The target is 3-hydroxyacyl-[acyl-carrier-protein] dehydratase FabZ from Chlamydia trachomatis serovar L2.

Target sequence: MNEKPVLGIQDIQNLLPHRYPFLLVDKILSYDLNTRSVVAQKNVTINEPFFAGHFPGAPIMPGVLILEALAQAAGVLLGIILENDRDKKIALFLGIQKAKFRQPVKPGDVLTLKAEFSLISAKGGKAFAQAFVGSQVVAEGELSFVLVKKESI

Starting minibinder sequence: QSREEKILEWMERKEELAKKLLESGDFNEPGDPDADKPKRIVKYIIRDANGNIVYGVVLYVNADEDTDDDQ

The predicted pose of the binder on its target:
Amino acid sequence: MNEKPVLGIQDIQNLLPHRYPFLLVDKILSYDLNTRSVVAQKNVTINEPFFAGHFPGAPIMPGVLILEALAQAAGVLLGIILENDRDKKIALFLGIQKAKFRQPVKPGDVLTLKAEFSLISAKGGKAFAQAFVGSQVVAEGELSFVLVKKESI
Amino acid sequence: QSREEKILEWMERKEELAKKLLESGDFNEPGDPDADKPKRIVKYIIRDANGNIVYGVVLYVNADEDTDDDQ
């Protein structure tokens, strides 16, 4: 197995502003600055706050939160790329195109979250992202981000 | 201020930002097949078993896309 960088939760919290209960990424398995790509992991557990209402007796992770987890994984890569500007700017996930939800995600699943940016600029970025359980794609889409000054929000 | 009120206020602020960015055209790149497509804003609210709001999401999508169905 090839060795790759692993970022734990403290590293992620230094790169993203999200905190409990909205932080949905548990660790970074790898990233590649040349391909502008990231692979991350979220363990989906019965203790997630959204299972209390989605749905009683049939816990299924809301598809929009799978997309949010993908966006957070992509945001970690953006945080790494931003370096010196990271203290002054925040990446906001504001858009999605071509979203597909292929399989339900349930407690006990482990999500592998993959994202690759096709566009990164001073104003934001666009990434294709897919979530997997094992080898199966469970959700995917094109994610759009904007970079805004922290003071403007 | 309650947690639900904070979530709703954040959703309003994010919606306002998304509208400004769509009006300004900040992601209109030459050659992007989606650059000129009309957009719409969708909002998702996730509730617990008692109906209390626990998450809110605001996103823009292409107006002609079906964002359907996982819900």

Every structure and binding outcome here comes from prediction, and nothing is measured.

## Candidate 1

With the starting binder as the template, what do the loop substitutions D34N and A49S do alongside Y55F in strand 2?

They are expected to hurt badly. In the template, Asp34 forms a salt bridge with target Lys126, Ala49 pairs with the backbone of target Ala52, and Tyr55 hydrogen-bonds to the backbone of target Pro21. Losing the charge and the hydroxyl may matter, but the candidate cannot be placed reliably.

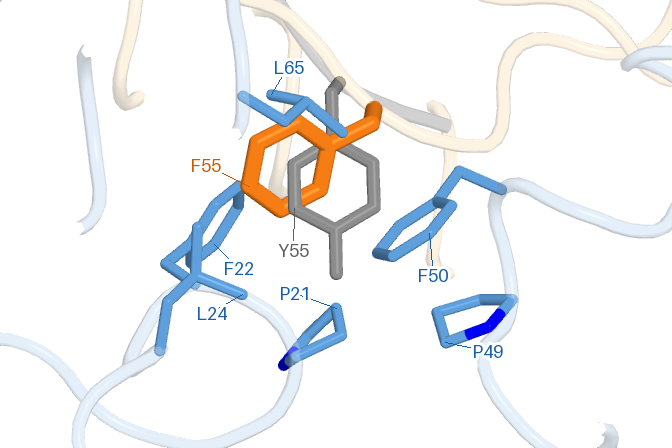
Y55F, with the old side chain gray, the new one orange, and target residues including Pro21, Phe22 and Phe50 blue. Only one of the repeated predictions is pictured each time, with dashes for its possible hydrogen bonds; the text counts only contacts that most of the models share.

## Candidate 2

What happens with D48H and T67Y in loops and V58Y in strand 2?

The predicted effect is strongly negative. Binder Asp48 only grazes target Ala52 and Gly53, Val58 skims target Phe93 and Leu94, and Thr67 has no lasting partner. The larger rings might crowd the fold or the interface, but with no dependable pose, the contacts give no explanation.

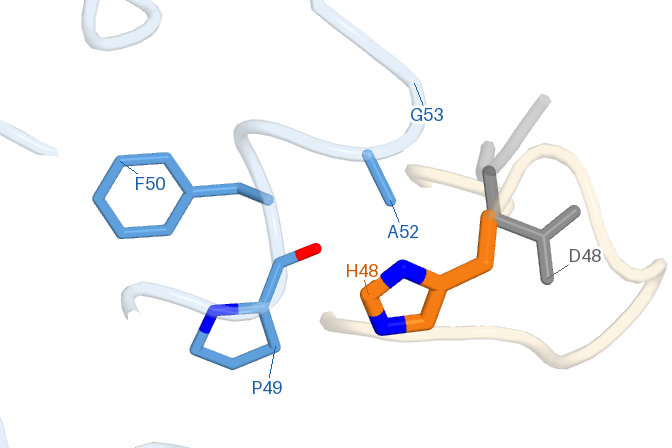
D48H beside target Pro49, Phe50, Ala52 and Gly53.

## Candidate 3

How does L59F, in strand 2, fare?

It is predicted to be tolerated, and the template stays. Leucine lies against target Phe93, Leu94 and Ile96, whereas phenylalanine meets Val64 and Ile96. Binder Leu17 also leaves target Val148. The exchange of hydrophobic contacts seems roughly even.

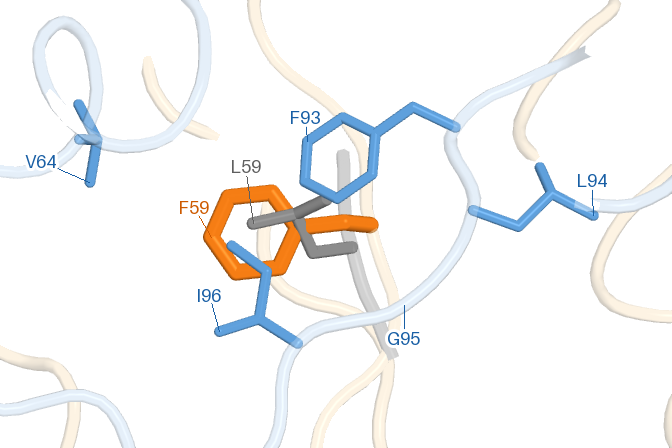
L59F among target Val64, Phe93, Leu94 and Ile96.

## Candidate 4

What follows from the loop substitution E65W?

It comes out behind in the prediction. Binder Glu65 rests against target Gln97 and hydrogen-bonds to the backbone of Lys98. Tryptophan is bulkier and lacks the carboxylate that can accept this bond, a plausible cause, although the new binding geometry is uncertain.

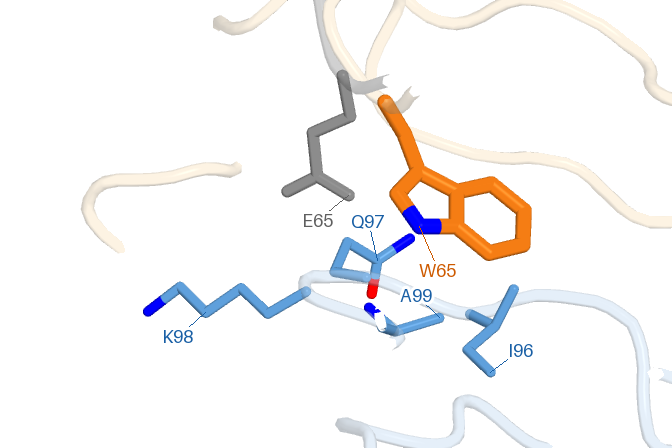
E65W laid onto the template's pose, near target Gln97, Lys98 and Ala99.

## Candidate 5

What do Y55M and V58L do to strand 2?

The pair is predicted to be damaging. Besides bonding to target Pro21, the tyrosine sits among target Phe22, Pro49, Phe50 and Leu65, while binder Val58 is peripheral. Methionine offers neither ring nor hydroxyl, making it the likelier cause, but no trustworthy pose confirms this.

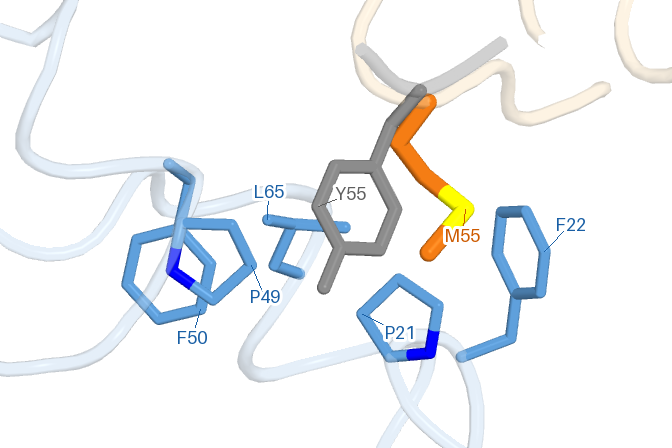
Y55M with target Pro21, Phe22, Phe50 and Leu65.

## Candidate 6

How does D70L, in the binder's C-terminal loop, compare?

It comes out ahead in the prediction and becomes the template. Aspartate touches target Gly63 and Phe101 and hydrogen-bonds to the Gly63 backbone. Leucine nestles against target Val64, Ile96 and Phe101, while its main chain bonds to those of Gly63 and Val64. This nonpolar patch probably suits a hydrocarbon better than a charge, even though binder Arg13 loses its bond to target Ile153.

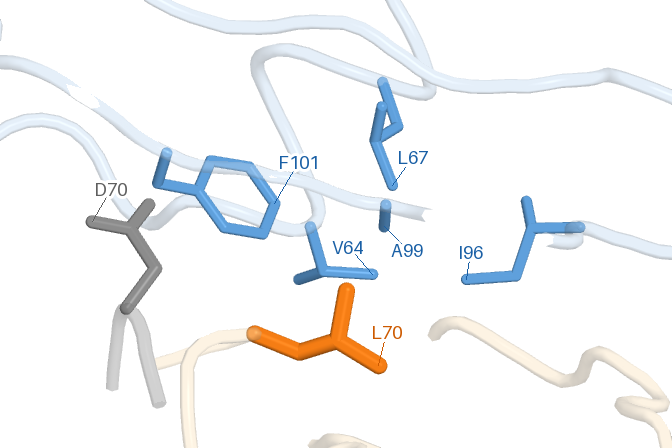
D70L near target Val64, Ile96 and Phe101, with the old binder laid onto the new pose.

## Candidate 7

What comes of pairing E29L in a loop with Y60I in strand 2?

The pair is expected to help, and both substitutions are carried forward. Binder Leu29 gives up glutamate's hydrogen bonds to target Ser121, Gly124 and Gly125, but lies along Leu119, Lys123 and both glycines. Binder Ile60 keeps the backbone pairing with target Leu94 and Ile96, and its branched shape generally favors strands. Binder Phe27 also gains contact with target Ser144 and Val146. Neither substitution can be credited alone.

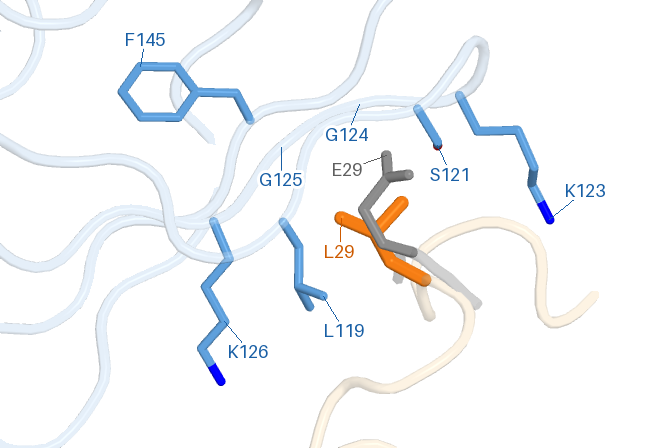
E29L beside target Leu119, Ser121, Lys123, Gly124 and Gly125.

## Candidate 8

What does L59F do on this template?

Here the predicted effect is negative. The ring again reaches target Val64 and leaves Leu94, but binder Leu70 now loses its own contact with that valine. Binder Ile46 and Tyr55 also part from target Phe50 and Leu24, respectively. The value of the ring appears to depend on its neighbors.

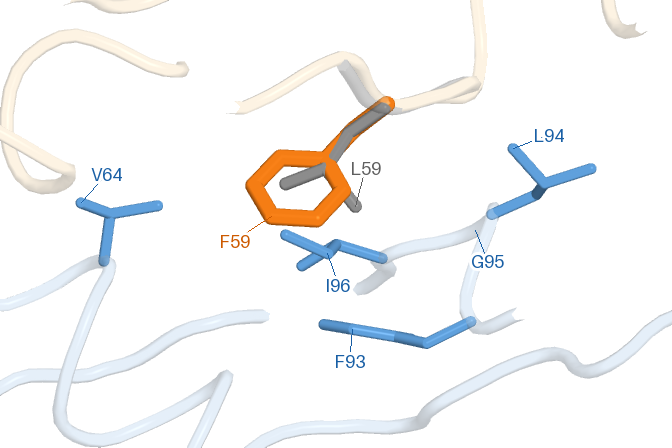
L59F with target Val64, Phe93, Leu94 and Ile96.

## Candidate 9

What if L59F comes with V57M in the same strand and L70F in the terminal loop?

The trio is predicted to be advantageous and becomes the template. Binder Met57 reaches beyond target Val64 to Phe22 and Leu65. Binder Phe59 keeps all of leucine's partners and adds target Val64, while the ring at position 70 extends to target Leu67 and Ala99. Together they may fill the hydrophobic surface around Val64 more completely, though their separate shares are unknown.

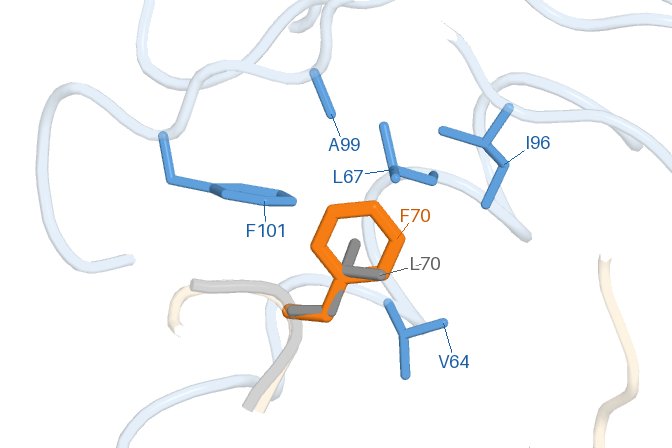
L70F among target Val64, Leu67, Ile96, Ala99 and Phe101.

## Candidate 10

How do the loop substitutions F27I and G31I fare with Y44W in strand 1?

They come out far behind in the prediction. Binder Phe27 covers target Leu94, Gly95, Ser144 and Val146, whereas neither new isoleucine holds a stable contact. Tryptophan touches target Val64 as tyrosine does, and binder Asp34 loses its salt bridge to target Lys126. Removing the Phe27 ring probably contributes.

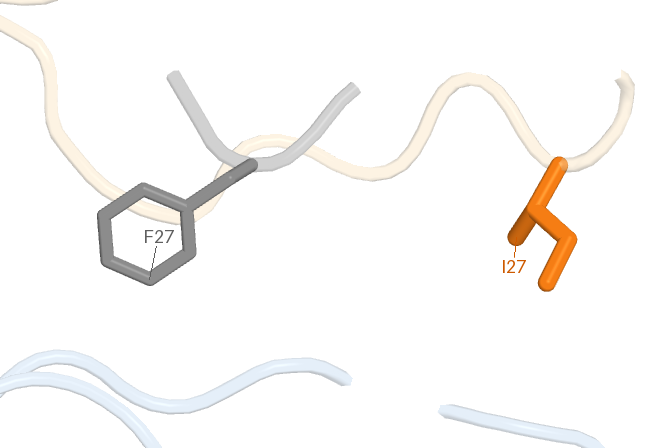
F27I with the old binder laid onto the new pose and no target residue near enough to draw.

## Candidate 11

What is the effect of D69F in the terminal loop?

The predicted effect is neutral, so it is not adopted. Aspartate touches only target Phe101. Phenylalanine adds target Val64, Ile96 and Ala99, plus backbone bonds to Gly63 and Val64, but binder Phe70 loses those same bonds. The new ring seems to take over its neighbor's role.

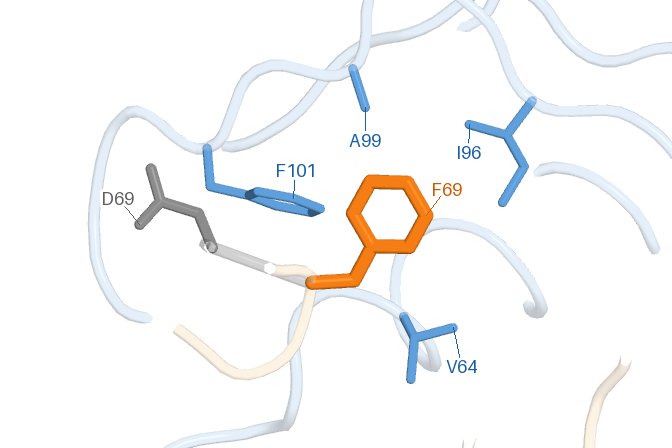
D69F near target Val64, Ile96, Ala99 and Phe101.

## Candidate 12

Where do A49Y in a loop and F59D in strand 2 leave the binder?

They are expected to hurt. Of phenylalanine's target partners, Val64, Phe93, Leu94 and Ile96, aspartate retains only the last. Binder Tyr49 makes a backbone bond with target Ala52 in place of alanine's close contact. A charge in the hydrophobic patch is the likelier cost.

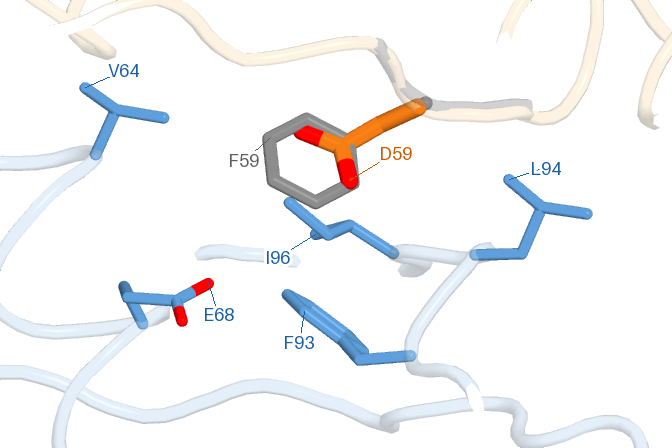
F59D with target Val64, Glu68, Phe93, Leu94 and Ile96.

## Candidate 13

What about F27H in a loop together with Y55I in strand 2?

This candidate is predicted to be damaging. Binder His27 merely brushes target Leu94, leaving the rest of phenylalanine's patch. Binder Ile55 keeps target Phe22 and Leu65 but loses Phe50 and the hydrogen bond to Pro21. Either loss could account for the result.

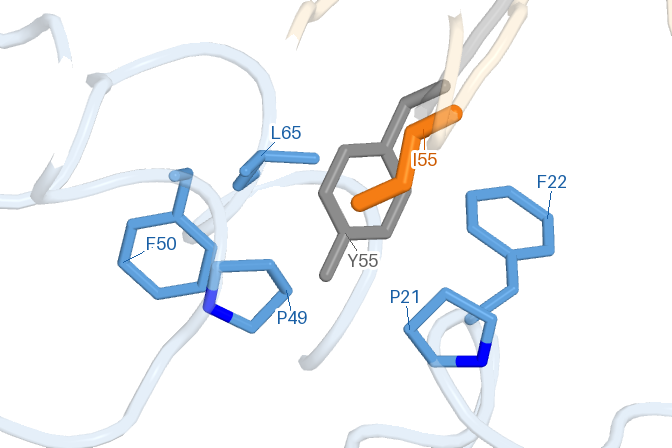
Y55I among target Pro21, Phe22, Phe50 and Leu65.

## Candidate 14

How does the binder respond to the loop substitution F27Y?

It comes out level in the prediction, and the template keeps Phe27. Tyrosine holds target Val146 but not Leu94, Gly95 or Ser144. Keeping a six-membered aromatic ring may suffice, though the contacts do not show why those losses cost so little.

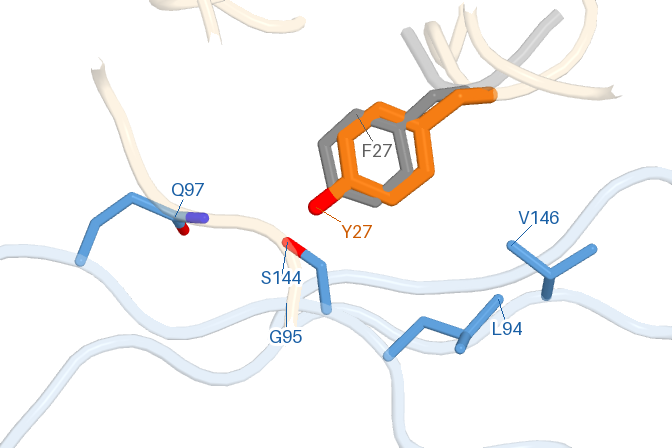
F27Y beside target Leu94, Gly95, Ser144 and Val146.

## Candidate 15

And what does F27N do at the same position?

Its predicted effect is negative. The small, polar asparagine makes no persistent contact, abandoning target Val146 along with the rest of the patch. As a lone substitution, it supports the inference that this site prefers a large aromatic face.

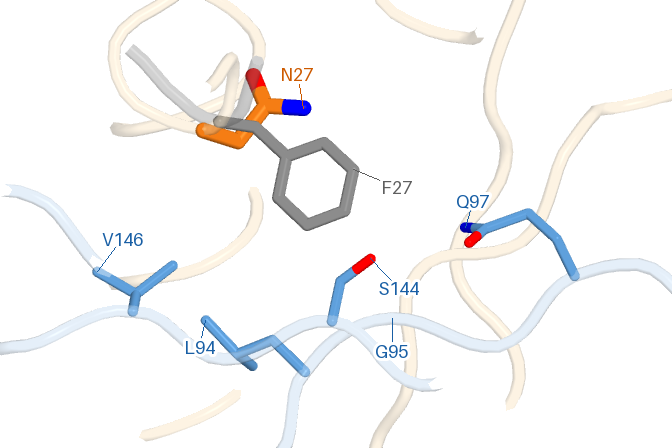
F27N with target Leu94, Gly95, Ser144 and Val146.

## Candidate 16

What results from L21V in helix 1 with L29I and Q71E in loops?

The set comes out behind in the prediction. Shortening binder Leu21 loosens its contact with target Val146, and binder Ile29 no longer reaches target Lys123. Position 71 stays at the fringe, near target His54 and Gly63. Leucine's shape may fit better at one or both of the first two sites.

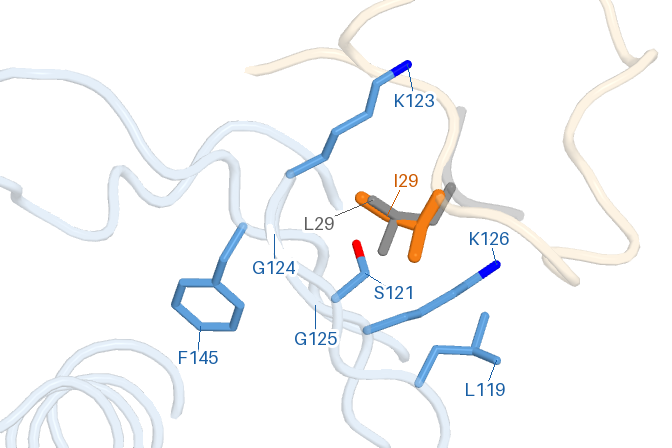
L29I near target Leu119, Lys123, Gly124 and Gly125.

## Candidate 17

How do the loop substitutions D34K and E65Q play out?

They are expected to hurt. Binder Lys34 removes aspartate's repulsion with target Glu142, but forfeits the salt bridge to Lys126 and approaches the positive Lys98. Binder Gln65 preserves the hydrogen bonds to the backbone of target Lys98 and Ala99, so the charge reversal is the more probable cause.

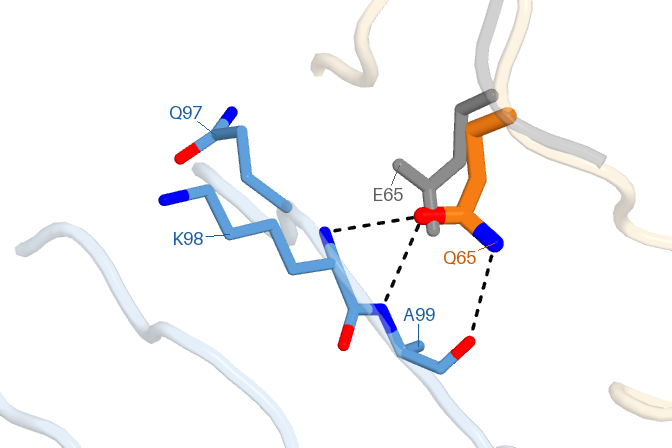
E65Q beside target Gln97, Lys98 and Ala99.

## Candidate 18

What do P30D and E65D, both in loops, bring?

They are predicted to be tolerated, leaving the template unchanged. Binder position 30 hardly meets target Leu119 either way. The shorter Asp65 keeps its bond to the backbone of target Lys98 but loses Gln97 and Ala99. A new salt bridge from binder Asp34 to target Lys98 may compensate.

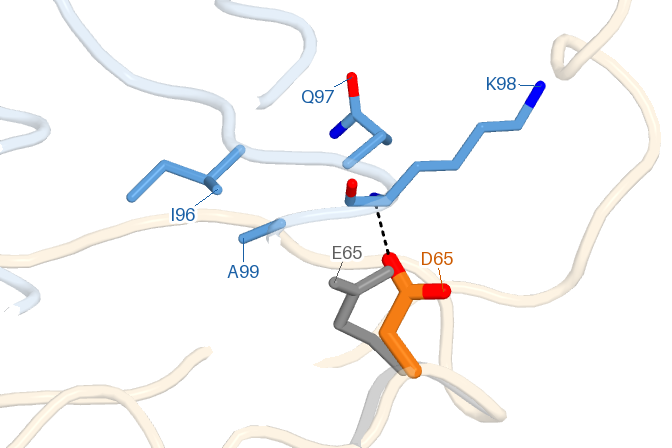
E65D near target Ile96, Gln97, Lys98 and Ala99.

## The resulting design

Candidate 9 is the best overall and comes out far ahead of the starting binder in the prediction. Relative to the start, it carries E29L, V57M, L59F, Y60I and D70F.

Final sequence: QSREEKILEWMERKEELAKKLLESGDFNLPGDPDADKPKRIVKYIIRDANGNIVYGMVFIVNADEDTDDFQ

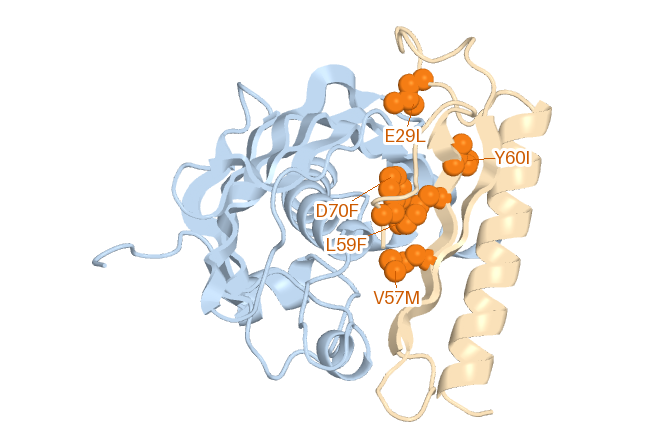
The final complex, with the target pale blue, the binder pale orange, and side chains that differ from the start as orange spheres.

## What FabZ wants from a binder

The predictions favor a binder strand that pairs through position 60 with the backbone of target Leu94 and Ile96, surrounded by hydrophobic side chains. Binder Met57, Phe59 and Phe70 work as a group around target Val64, whereas Phe59 alone brings no predicted gain. The clearest single improvement is a nonpolar residue in place of aspartate at position 70.

On the flanks, the models favor binder Tyr55, with its ring against target Phe22 and Phe50 and its hydroxyl bonded to Pro21. They also favor phenylalanine or tyrosine at binder position 27, facing target Val146. Less certainly, they prefer leucines at binder positions 21 and 29, an acid at 34 opposite target Lys126, and a hydrogen-bond acceptor at 65 for the backbone of target Lys98.

The predictions argue against a small polar residue at binder position 27 and tryptophan at 65, and show no benefit from another ring at 69. Judging from combined substitutions, they also disfavor aspartate at 59, lysine at 34 and replacing Tyr55.